# A nanobody against flagellar FliJ

The binder covers a largely helical surface of the flagellar protein FliJ, formed by two stretches that lie far apart in the sequence. Both mix acidic and polar side chains with aliphatic ones. All structures here are models, and whether a change helps or hurts binding is a computational prediction that no experiment has checked.

Target sequence: MNYIERIYSELVDLKGTVNILQIEMKEINSKFEDILIKIRETEFNVSQSVEMYKRLQEFLQERRLLRAQIEEMEVQYEILGGDEQLKKYEKALDFKEVKKDREFKKDKKYYRDKKYYNNFREDLKEKAIDLYHIV

Starting nanobody (VHH): QVQLQESGGGSVQAGGSLRLSCVASGSISNIIVTDWYRQAPGKQRELVAGIGKLGSTKYGDFVKGRFTISRDNAKNTVYLQMDSLKPEDTAVYYCAALVTDDGGGFDKYWGHGTQVTVSS

In silico complex, binder last:
């Protein structure tokens, strides 16, 4: 697996994880609204009030923790280029897959695939040259 | 630290079903997401399904409702039910767990993988 394929895989993983946690945040926020409705509509005795307070404290701590996890991962995803960078990798990998698929219909495909491959490598070469200007 | 063990792989005819299991051990209370990935020879690893700590799920686009991820918290086991299997589903399937640490960092732990082979 080359470096582009590895980085793409990590970006897909990170985006997927953020999506899962965001769905869980929506579920937590919905449960929070349900708790508020129950508090508004229910008369509690002292013992019930203590238990509801403890449940609310645990819920608020859990919600704060999840929000922090989402925020940290969202920052990492955006620093790595986010959706725009993910689309660039998808486009680059799509050209590579087209090249592999056309090997069955050799002859004229060979010359066409060689052109696409060379263009792809020239783009990477330019990016690598820019990176080495820093060193 | 988290250890993951996959099981349930094997060979099946197209249209058949398999259920994969991933048993977690060690510091499992810190797991926030458990995923299934797959990798076919010469292809990049791709997300199959994921399940969050609260049971929220996500699926790769190729799944199209054929696979279902679930969890049994009493057994610390995540399942992948695979139905309507196709030859293109042939791959090594990996369980992965994303774990948070006390410092706000994240670590990813991987199982050894289990082979799934779907014949025409």
């Amino acid at each position: 697996m080359n470096y582009i394929e590895r980085i793409y895989s990590e970006l897909v993983d990170l985006k997927g994880t953020v999506n899962i946690l965001q769905i869980e945040m929506k579920e937590i926020n919905s449960k929070f609204e349900d708790i508020l409705i129950k508090i508004r509509e229910t008369e509690f005795n002292v013992s019930q009030s203590v238990e509801m307070y403890k449940r609310l404290q645990e819920f608020l701590q859990e919600r704060r923790l999840l929000r922090a996890q989402i925020e940290e991962m969202e920052v990492q995803y955006e620093i790595l280029g986010g959706d725009e960078q993910l689309k660039k990798y998808e486009k680059a990998l799509d050209f590579k897959e087209v090249k592999k698929d056309r090997e069955f219909k050799k002859d004229k495909k060979y010359y066409r695939d060689k052109k696409y491959y060379n263009n792809f490598r020239e783009d990477l070469k330019e990016k690598a040259i820019d990176l080495y200007h820093i060193v | 630290q988290v250890q993951l063990q996959e099981s349930g792989g094997g060979s099946v005819q197209a249209g058949g079903s398999l259920r994969l299991s991933c048993v977690a051990s060690g510091s499992i209370s810190n797991i926030i997401v458990t995923d299934w990935y797959r990798q076919a020879p010469g292809k990049q690893r791709e997300l199959v399904a994921g399940i969050g700590k609260l049971g929220s799920t996500k699926y790769g686009d190729f799944v199209k409702g054929r696979f279902t991820i679930s969890r049994d918290n009493a057994k610390n086991t995540v399942y992948l039910q695979m139905d309507s299997l196709k030859p293109e589903d042939t791959a090594v399937y990996y369980c992965a767990a994303l774990v948070t640490d006390d410092g706000g960092g994240f670590d990813k732990y991987w199982g050894h993988g289990t082979q799934v082979t779907v014949s025409s």

Residues are numbered sequentially along each chain, without an antibody numbering scheme. Each variant is built from the baseline, the best design up to that point, and compared with it. Changes always refer to binder residues.

## The CDR2 edge and its neighbours

The first variant, I32L written here as I32->L and combined with G52->A/S56->A, is predicted to be severely damaging. In the starting design, binder S56 in CDR2 lies against target I23 and E24 and hydrogen-bonds to target E27. Binder G52 only grazes target I20 and E24, while I32 in CDR1 rests on target Q69. The variant yields no reliable model of the complex. Losing the serine hydroxyl beside acidic residues is a plausible cause, though the changes cannot be separated.

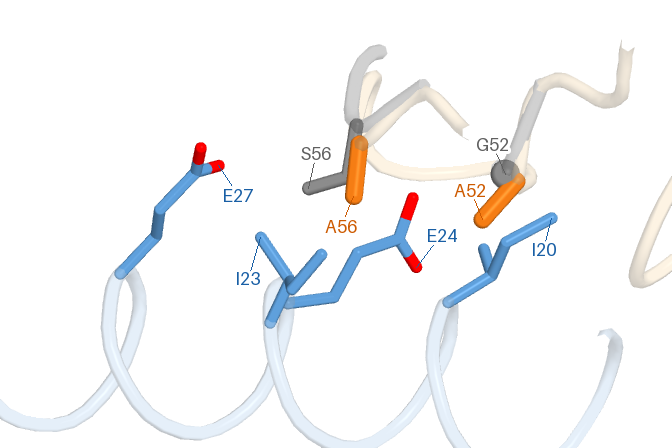
S56->A and G52->A, overlaid on the baseline pose near target I20, I23, E24 and E27, with old side chains in gray, new ones in orange and target residues in blue. Throughout, dashed lines are the polar contacts of just the one model drawn; the text follows the consensus of the predictions, so the two can differ.

I32->L/L54->T/T100->I is also predicted to be highly damaging, and its placement on FliJ is uncertain. In the baseline, binder L54 covers target E24 and I28 while its backbone bonds to E24, and T100 in CDR3 just reaches target Q69. Threonine is shorter and more polar than leucine, so it may leave that nonpolar patch uncovered.

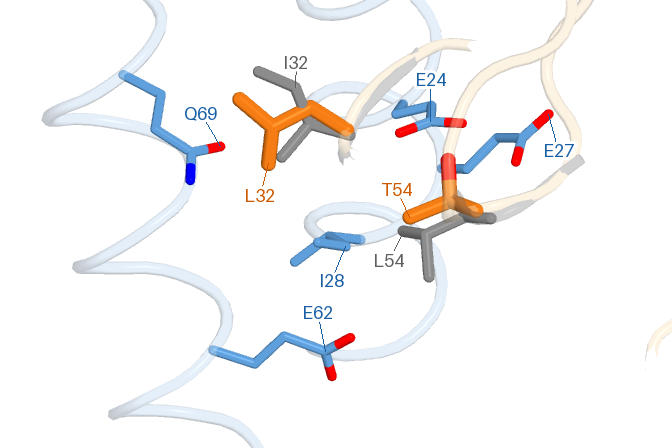
L54->T and I32->L, overlaid on the baseline pose near target E24, I28 and Q69.

I32->L/K58->R is predicted to be tolerated, with essentially no gain or loss. Leucine meets target Q69 just as isoleucine does. Binder K58 lies along target G16, N19 and I20, and arginine keeps the I20 contact while hydrogen-bonding to the G16 backbone. The starting design stays the baseline. This result also suggests that I32->L alone does not account for the two earlier losses.

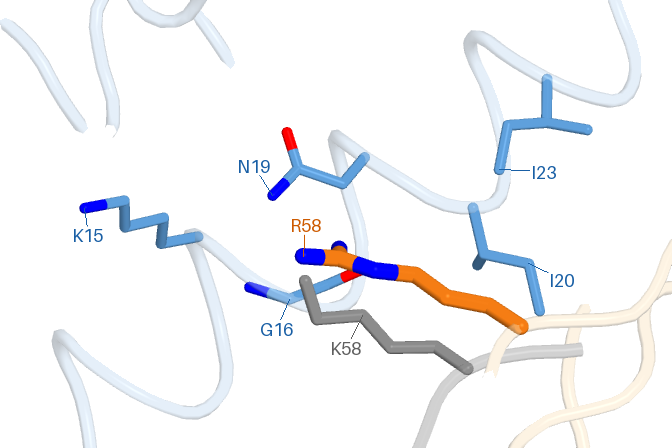
K58->R beside target G16, N19 and I20.

For L54->H/F106->G, the predicted effect is heavily damaging. The variant replaces the leucine over target E24 and I28 with a polar ring. It also removes the CDR3 phenylalanine that leans on target Q69, E72 and M73. No dependable complex emerges, perhaps because contact with both stretches of FliJ is weakened at once.

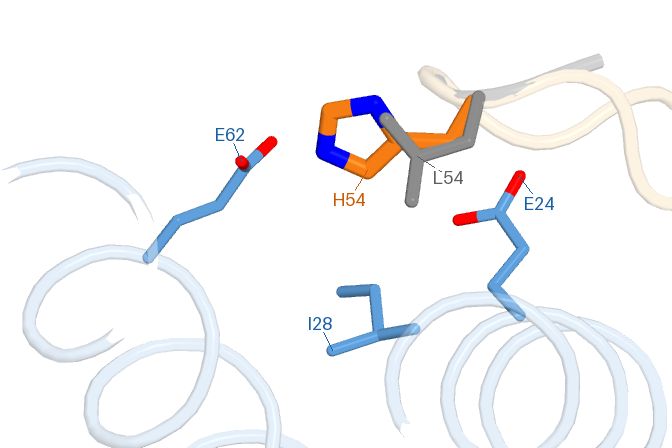
L54->H, overlaid on the baseline pose near target E24, I28 and E62.

## The nonpolar centre

V33->Y/L98->N/G104->H is predicted to be very damaging. In the baseline, binder V33 touches target I20, L98 touches target M73, and G104 skims target E72. The variant cannot be placed with confidence. Tyrosine may be too large for the space by I20, and asparagine is a poor chemical match for methionine.

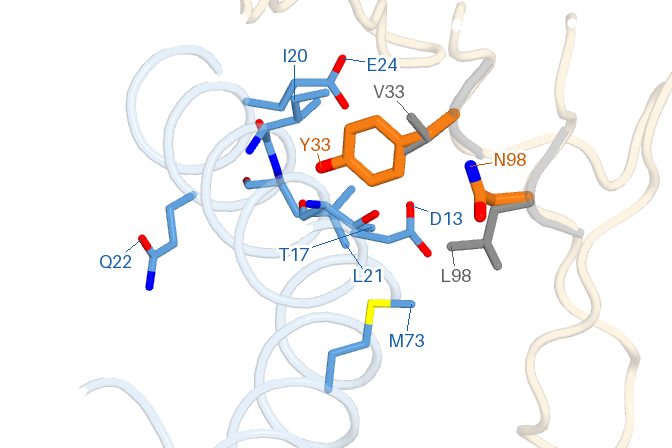
V33->Y and L98->N, overlaid on the baseline pose near target T17, I20, L21 and M73.

I51->E/G52->Y/L98->S likewise comes out as severely damaging in the prediction, with no trustworthy binding mode. Binder I51 and G52 both sit at the fringe of target I20, so the variant puts a charge and a bulky ring next to an aliphatic side chain. Serine also gives up the nonpolar surface that L98 offers target M73. Any of these could be responsible.

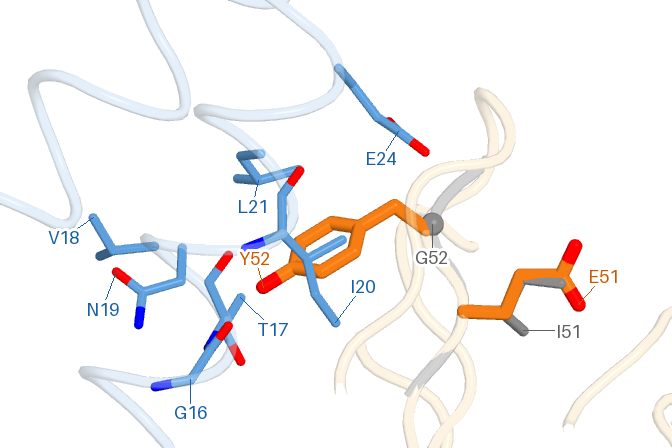
G52->Y and I51->E, overlaid on the baseline pose near target T17, I20 and E24.

With I32->V/I51->D/L98->Y/K108->L, the prediction is again strongly damaging. The baseline has a salt bridge from binder K108 to target D13, which leucine cannot make. The other changes shorten the side chain on target Q69, add an acid near target I20 and put a ring by target M73. The modelled complex is too uncertain to show which matters most.

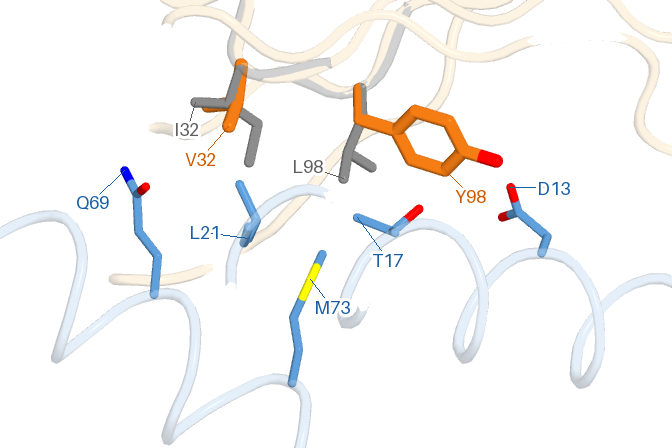
L98->Y and I32->V, overlaid on the baseline pose near target T17, L21, Q69 and M73.

## CDR3 and the surface around target Q69

K58->R/G104->R/F106->R is predicted to be advantageous and becomes the baseline. Binder position 106 leaves target Q69, E72 and M73, and as arginine it forms salt bridges with target E10 and D13 and touches L14. R58 bonds to the backbone of target G16, while R104 has only glancing contact with target Q69 and E72. Nearby, binder T100 gains a hydrogen bond to Q69, and the G105 backbone bonds to Q69 and E72. Since K58->R showed no benefit in its earlier pairing, the gain probably comes from CDR3, where positive charge suits the acidic surroundings.

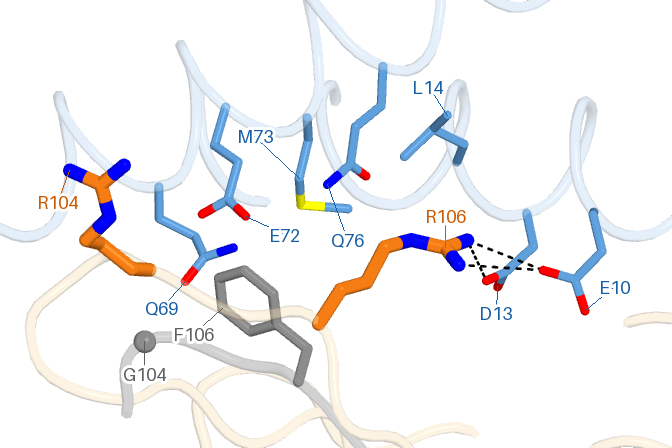
F106->R and G104->R with target E10, D13, L14, Q69 and E72.

G103->S/G105->A is predicted to be damaging, and the baseline stands. Both binder glycines use their backbones to bond to target Q69, and G105 also bonds to E72. Neither replacement holds a consistent contact. The links from binder S56 to target E27, T100 to Q69 and R106 to E10 disappear too. These particular side chains may favor a different loop shape without offering anything in return.

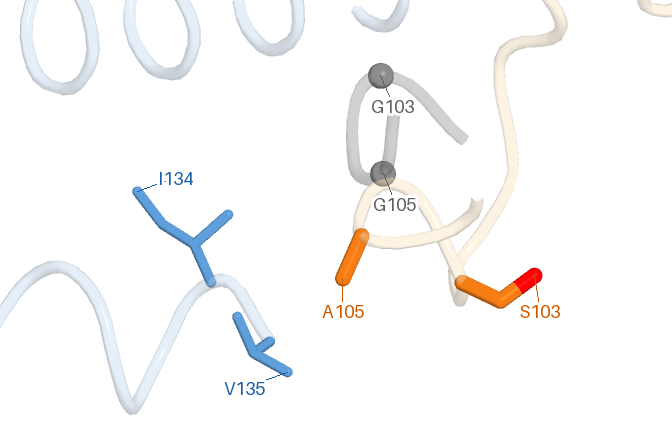
G103->S and G105->A, with the earlier binder overlaid on the new pose and target I134 and V135 drawn.

The prediction for I32->L/G103->I/R104->Y/G105->S is advantageous, and all four changes are carried forward. Binder I103 trades the glycine's backbone bond for nonpolar contact with target L65 and A68, and T100 now reaches L65 too. L32 keeps the isoleucine's contacts with target L21 and Q69. Y104 finds no stable partner and S105 only brushes Q69, while several contacts with target I20 and I23 are rearranged. Covering L65 and A68 is a likely source of the gain, and glycine is evidently not required at 103 or 105.

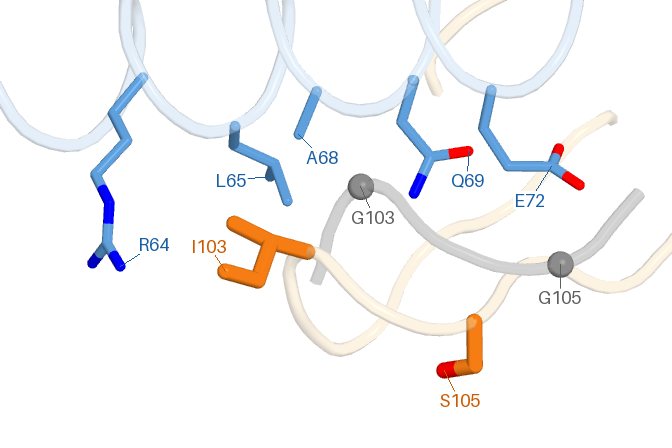
G103->I and G105->S beside target L65, A68, Q69 and E72.

Although chemically modest, L98->I/S105->A is predicted to be severely damaging. Binder L98 has only marginal contact with target T17 and M73, and isoleucine settles more firmly on T17. Alanine loses the serine's light touch on target Q69, and binder T100 loses both its bond to Q69 and its contact with target L65. CDR3 may therefore sit less well, but the contacts only partly explain so large a drop.

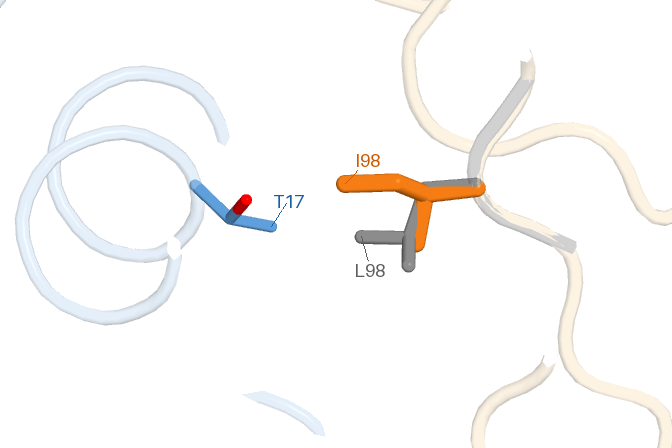
L98->I beside target T17, with the earlier binder overlaid on the new pose.

## The loops over both helices

G55->V/S56->N/L98->G is predicted to be highly damaging and gives no credible complex. The backbones of binder G55 and S56 both bond to target E24, and S56 also lies against target I20. Branched valine could distort this turn, and asparagine may fit less neatly than serine. Glycine at 98 also removes a side chain from the base of CDR3.

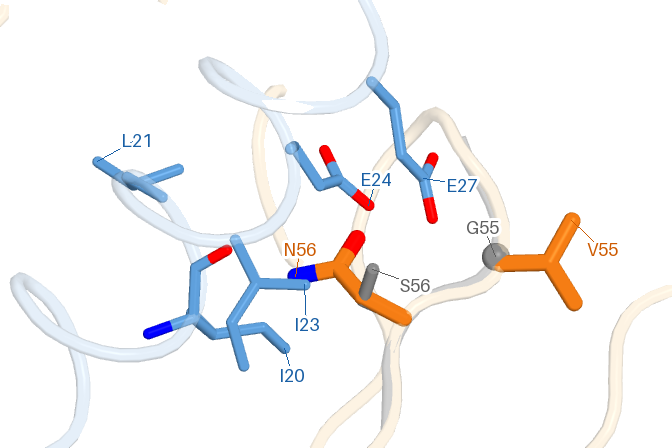
S56->N and G55->V, overlaid on the baseline pose near target I20, I23, E24 and E27.

A strongly damaging effect is also predicted for L32->I/R106->G. In this baseline, binder R106 has moved to the other helix, where it forms a salt bridge with target E72, bonds to Q69 and Q76, and lies against M73. Glycine can make none of those side-chain contacts, and the variant has no well-defined placement. Isoleucine at 32 served in earlier baselines, making the lost arginine the likelier cause.

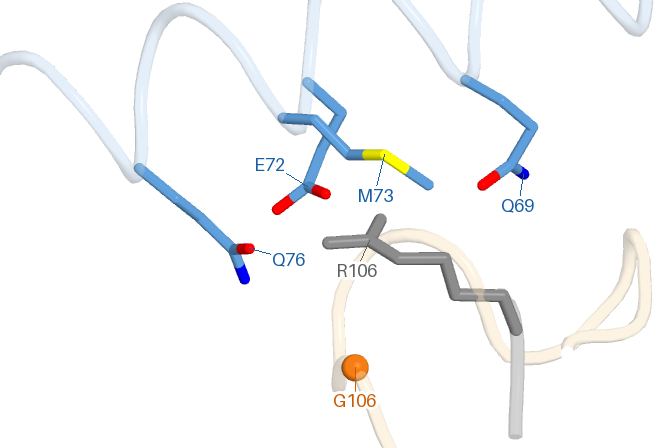
R106->G, overlaid on the baseline pose near target Q69, E72, M73 and Q76.

G52->A/I103->E is predicted to be advantageous and replaces the baseline. The added methyl group at binder position 52 turns a faint approach into real contact with target I20 and E24. Glutamate at 103 keeps the isoleucine's contacts with target L65 and A68, and adds a salt bridge to target R64 and a backbone bond to Q69. Binder S56 gains a further bond to E24, although Y37 lets go of target D13. Either change could contribute: alanine appears to fill a small gap, and glutamate pairs a nonpolar stem with a complementary charge.

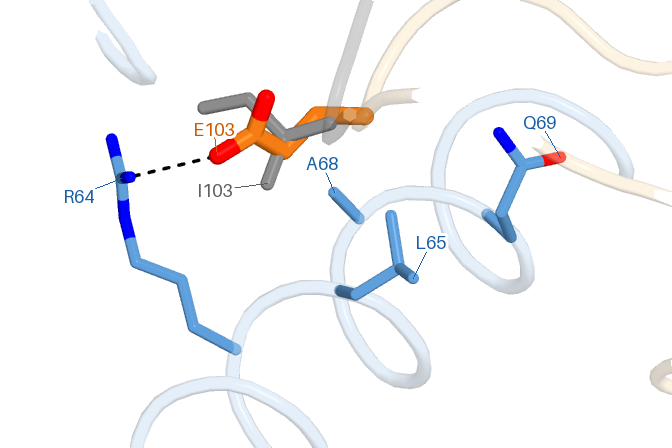
I103->E beside target R64, L65, A68 and Q69.

V33->I/D102->S is predicted to be advantageous as well, and both changes are kept. Binder V33 touches target L21 in the baseline, whereas the longer isoleucine reaches I20. Serine at 102 preserves the backbone bond to target Q69 and removes a negative charge, which may help near this acidic surface. Binder Y37 and K108 re-engage target D13, and Y104 comes to rest on target A68. The bonds from binder T100 to Q69 and R106 to Q76 are lost.

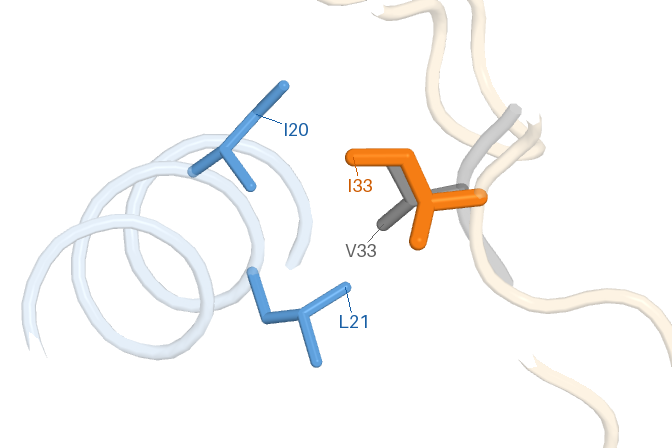
V33->I beside target I20 and L21.

## The margins of the site

For R58->L/S105->L, the predicted outcome is severely damaging. Binder R58 touches target I20, and leucine spreads over N19, I20 and I23. L105 lies on target Q69 and M73, but lacks the serine's backbone bond to Q69. The binder also changes position, and its T100 and S102 lose their hold on Q69. The added nonpolar contact apparently cannot make up for a disturbed polar network.

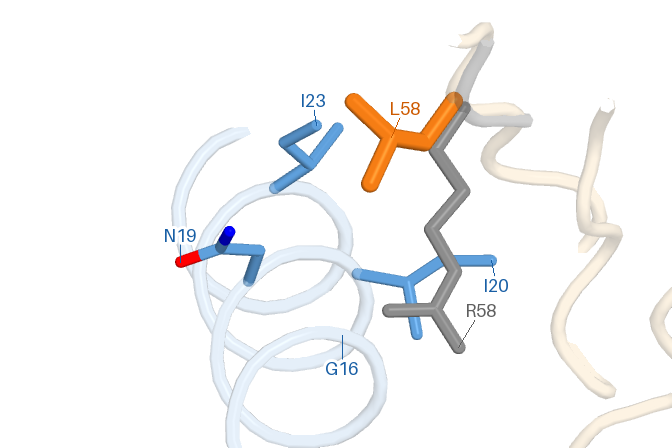
R58->L near target N19, I20 and I23, with the earlier binder overlaid on the new pose.

L32->F/L54->Y is predicted to be damaging, though less severely, and is not kept. Binder Y54 retains the leucine's contacts with target E24 and I28, reaches K31 and hydrogen-bonds to E62. F32 leaves target L21 and Q69 for E62, L65 and L66. Meanwhile, the backbones of binder S102 and E103 no longer bond to Q69. The larger rings may gain their peripheral contacts at the expense of CDR3.

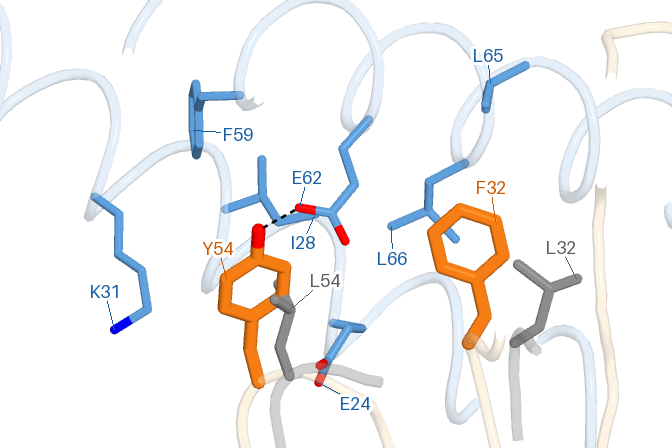
L54->Y and L32->F among target E24, I28, K31, E62, L65 and L66.

## What the FliJ surface favors

The best design is the baseline established by V33->I/D102->S. Relative to the start it carries I32->L/V33->I/G52->A/K58->R/D102->S/G103->E/G104->Y/G105->S/F106->R. It is predicted to be far better than the starting nanobody, and its interface is modelled with confidence.

Final sequence: QVQLQESGGGSVQAGGSLRLSCVASGSISNILITDWYRQAPGKQRELVAGIAKLGSTRYGDFVKGRFTISRDNAKNTVYLQMDSLKPEDTAVYYCAALVTDSEYSRDKYWGHGTQVTVSS

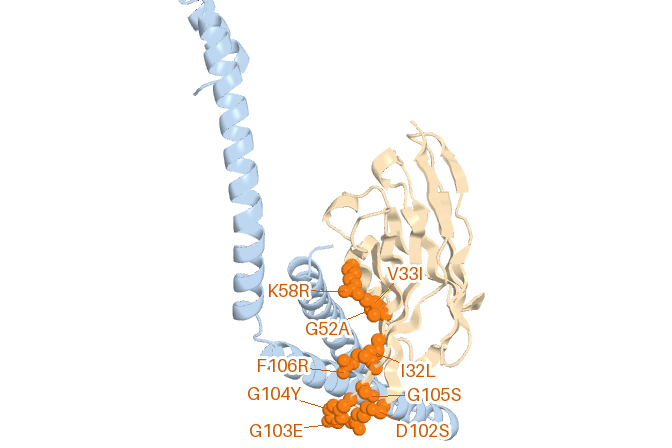
The final complex, with FliJ in pale blue, the nanobody in pale orange and side chains that differ from the start as orange spheres.

Because the changes were made in groups, the preferences at single positions are inferences. Over target I20, L21 and I28, the predictions favor modest aliphatic side chains: binder L32, I33, A52 and L54, with R58 alongside. Target E24 is best met by the backbone of binder residues 53 to 56, with glycine at 55 and serine at 56.

On the other helix, the predictions favor a CDR3 that offers backbone hydrogen bonds to target Q69 from binder S102, E103 and S105, with Y104 covering target A68 and E72. Favored charges follow the local surface: binder E103 faces target R64, R106 faces E72, and K108 faces D13 together with Y37.

The predictions argue against aromatic rings at binder positions 32, 33, 52 and 54, acids at 51, glycine at 106, and alanine or leucine at 105. Every variant that replaces binder L54, S56 or L98 fares worse, even though L98 contacts the target only lightly in later models. Extra nonpolar contact is not favored when it comes with a loss of CDR3's bonds to target Q69 and nothing polar to compensate.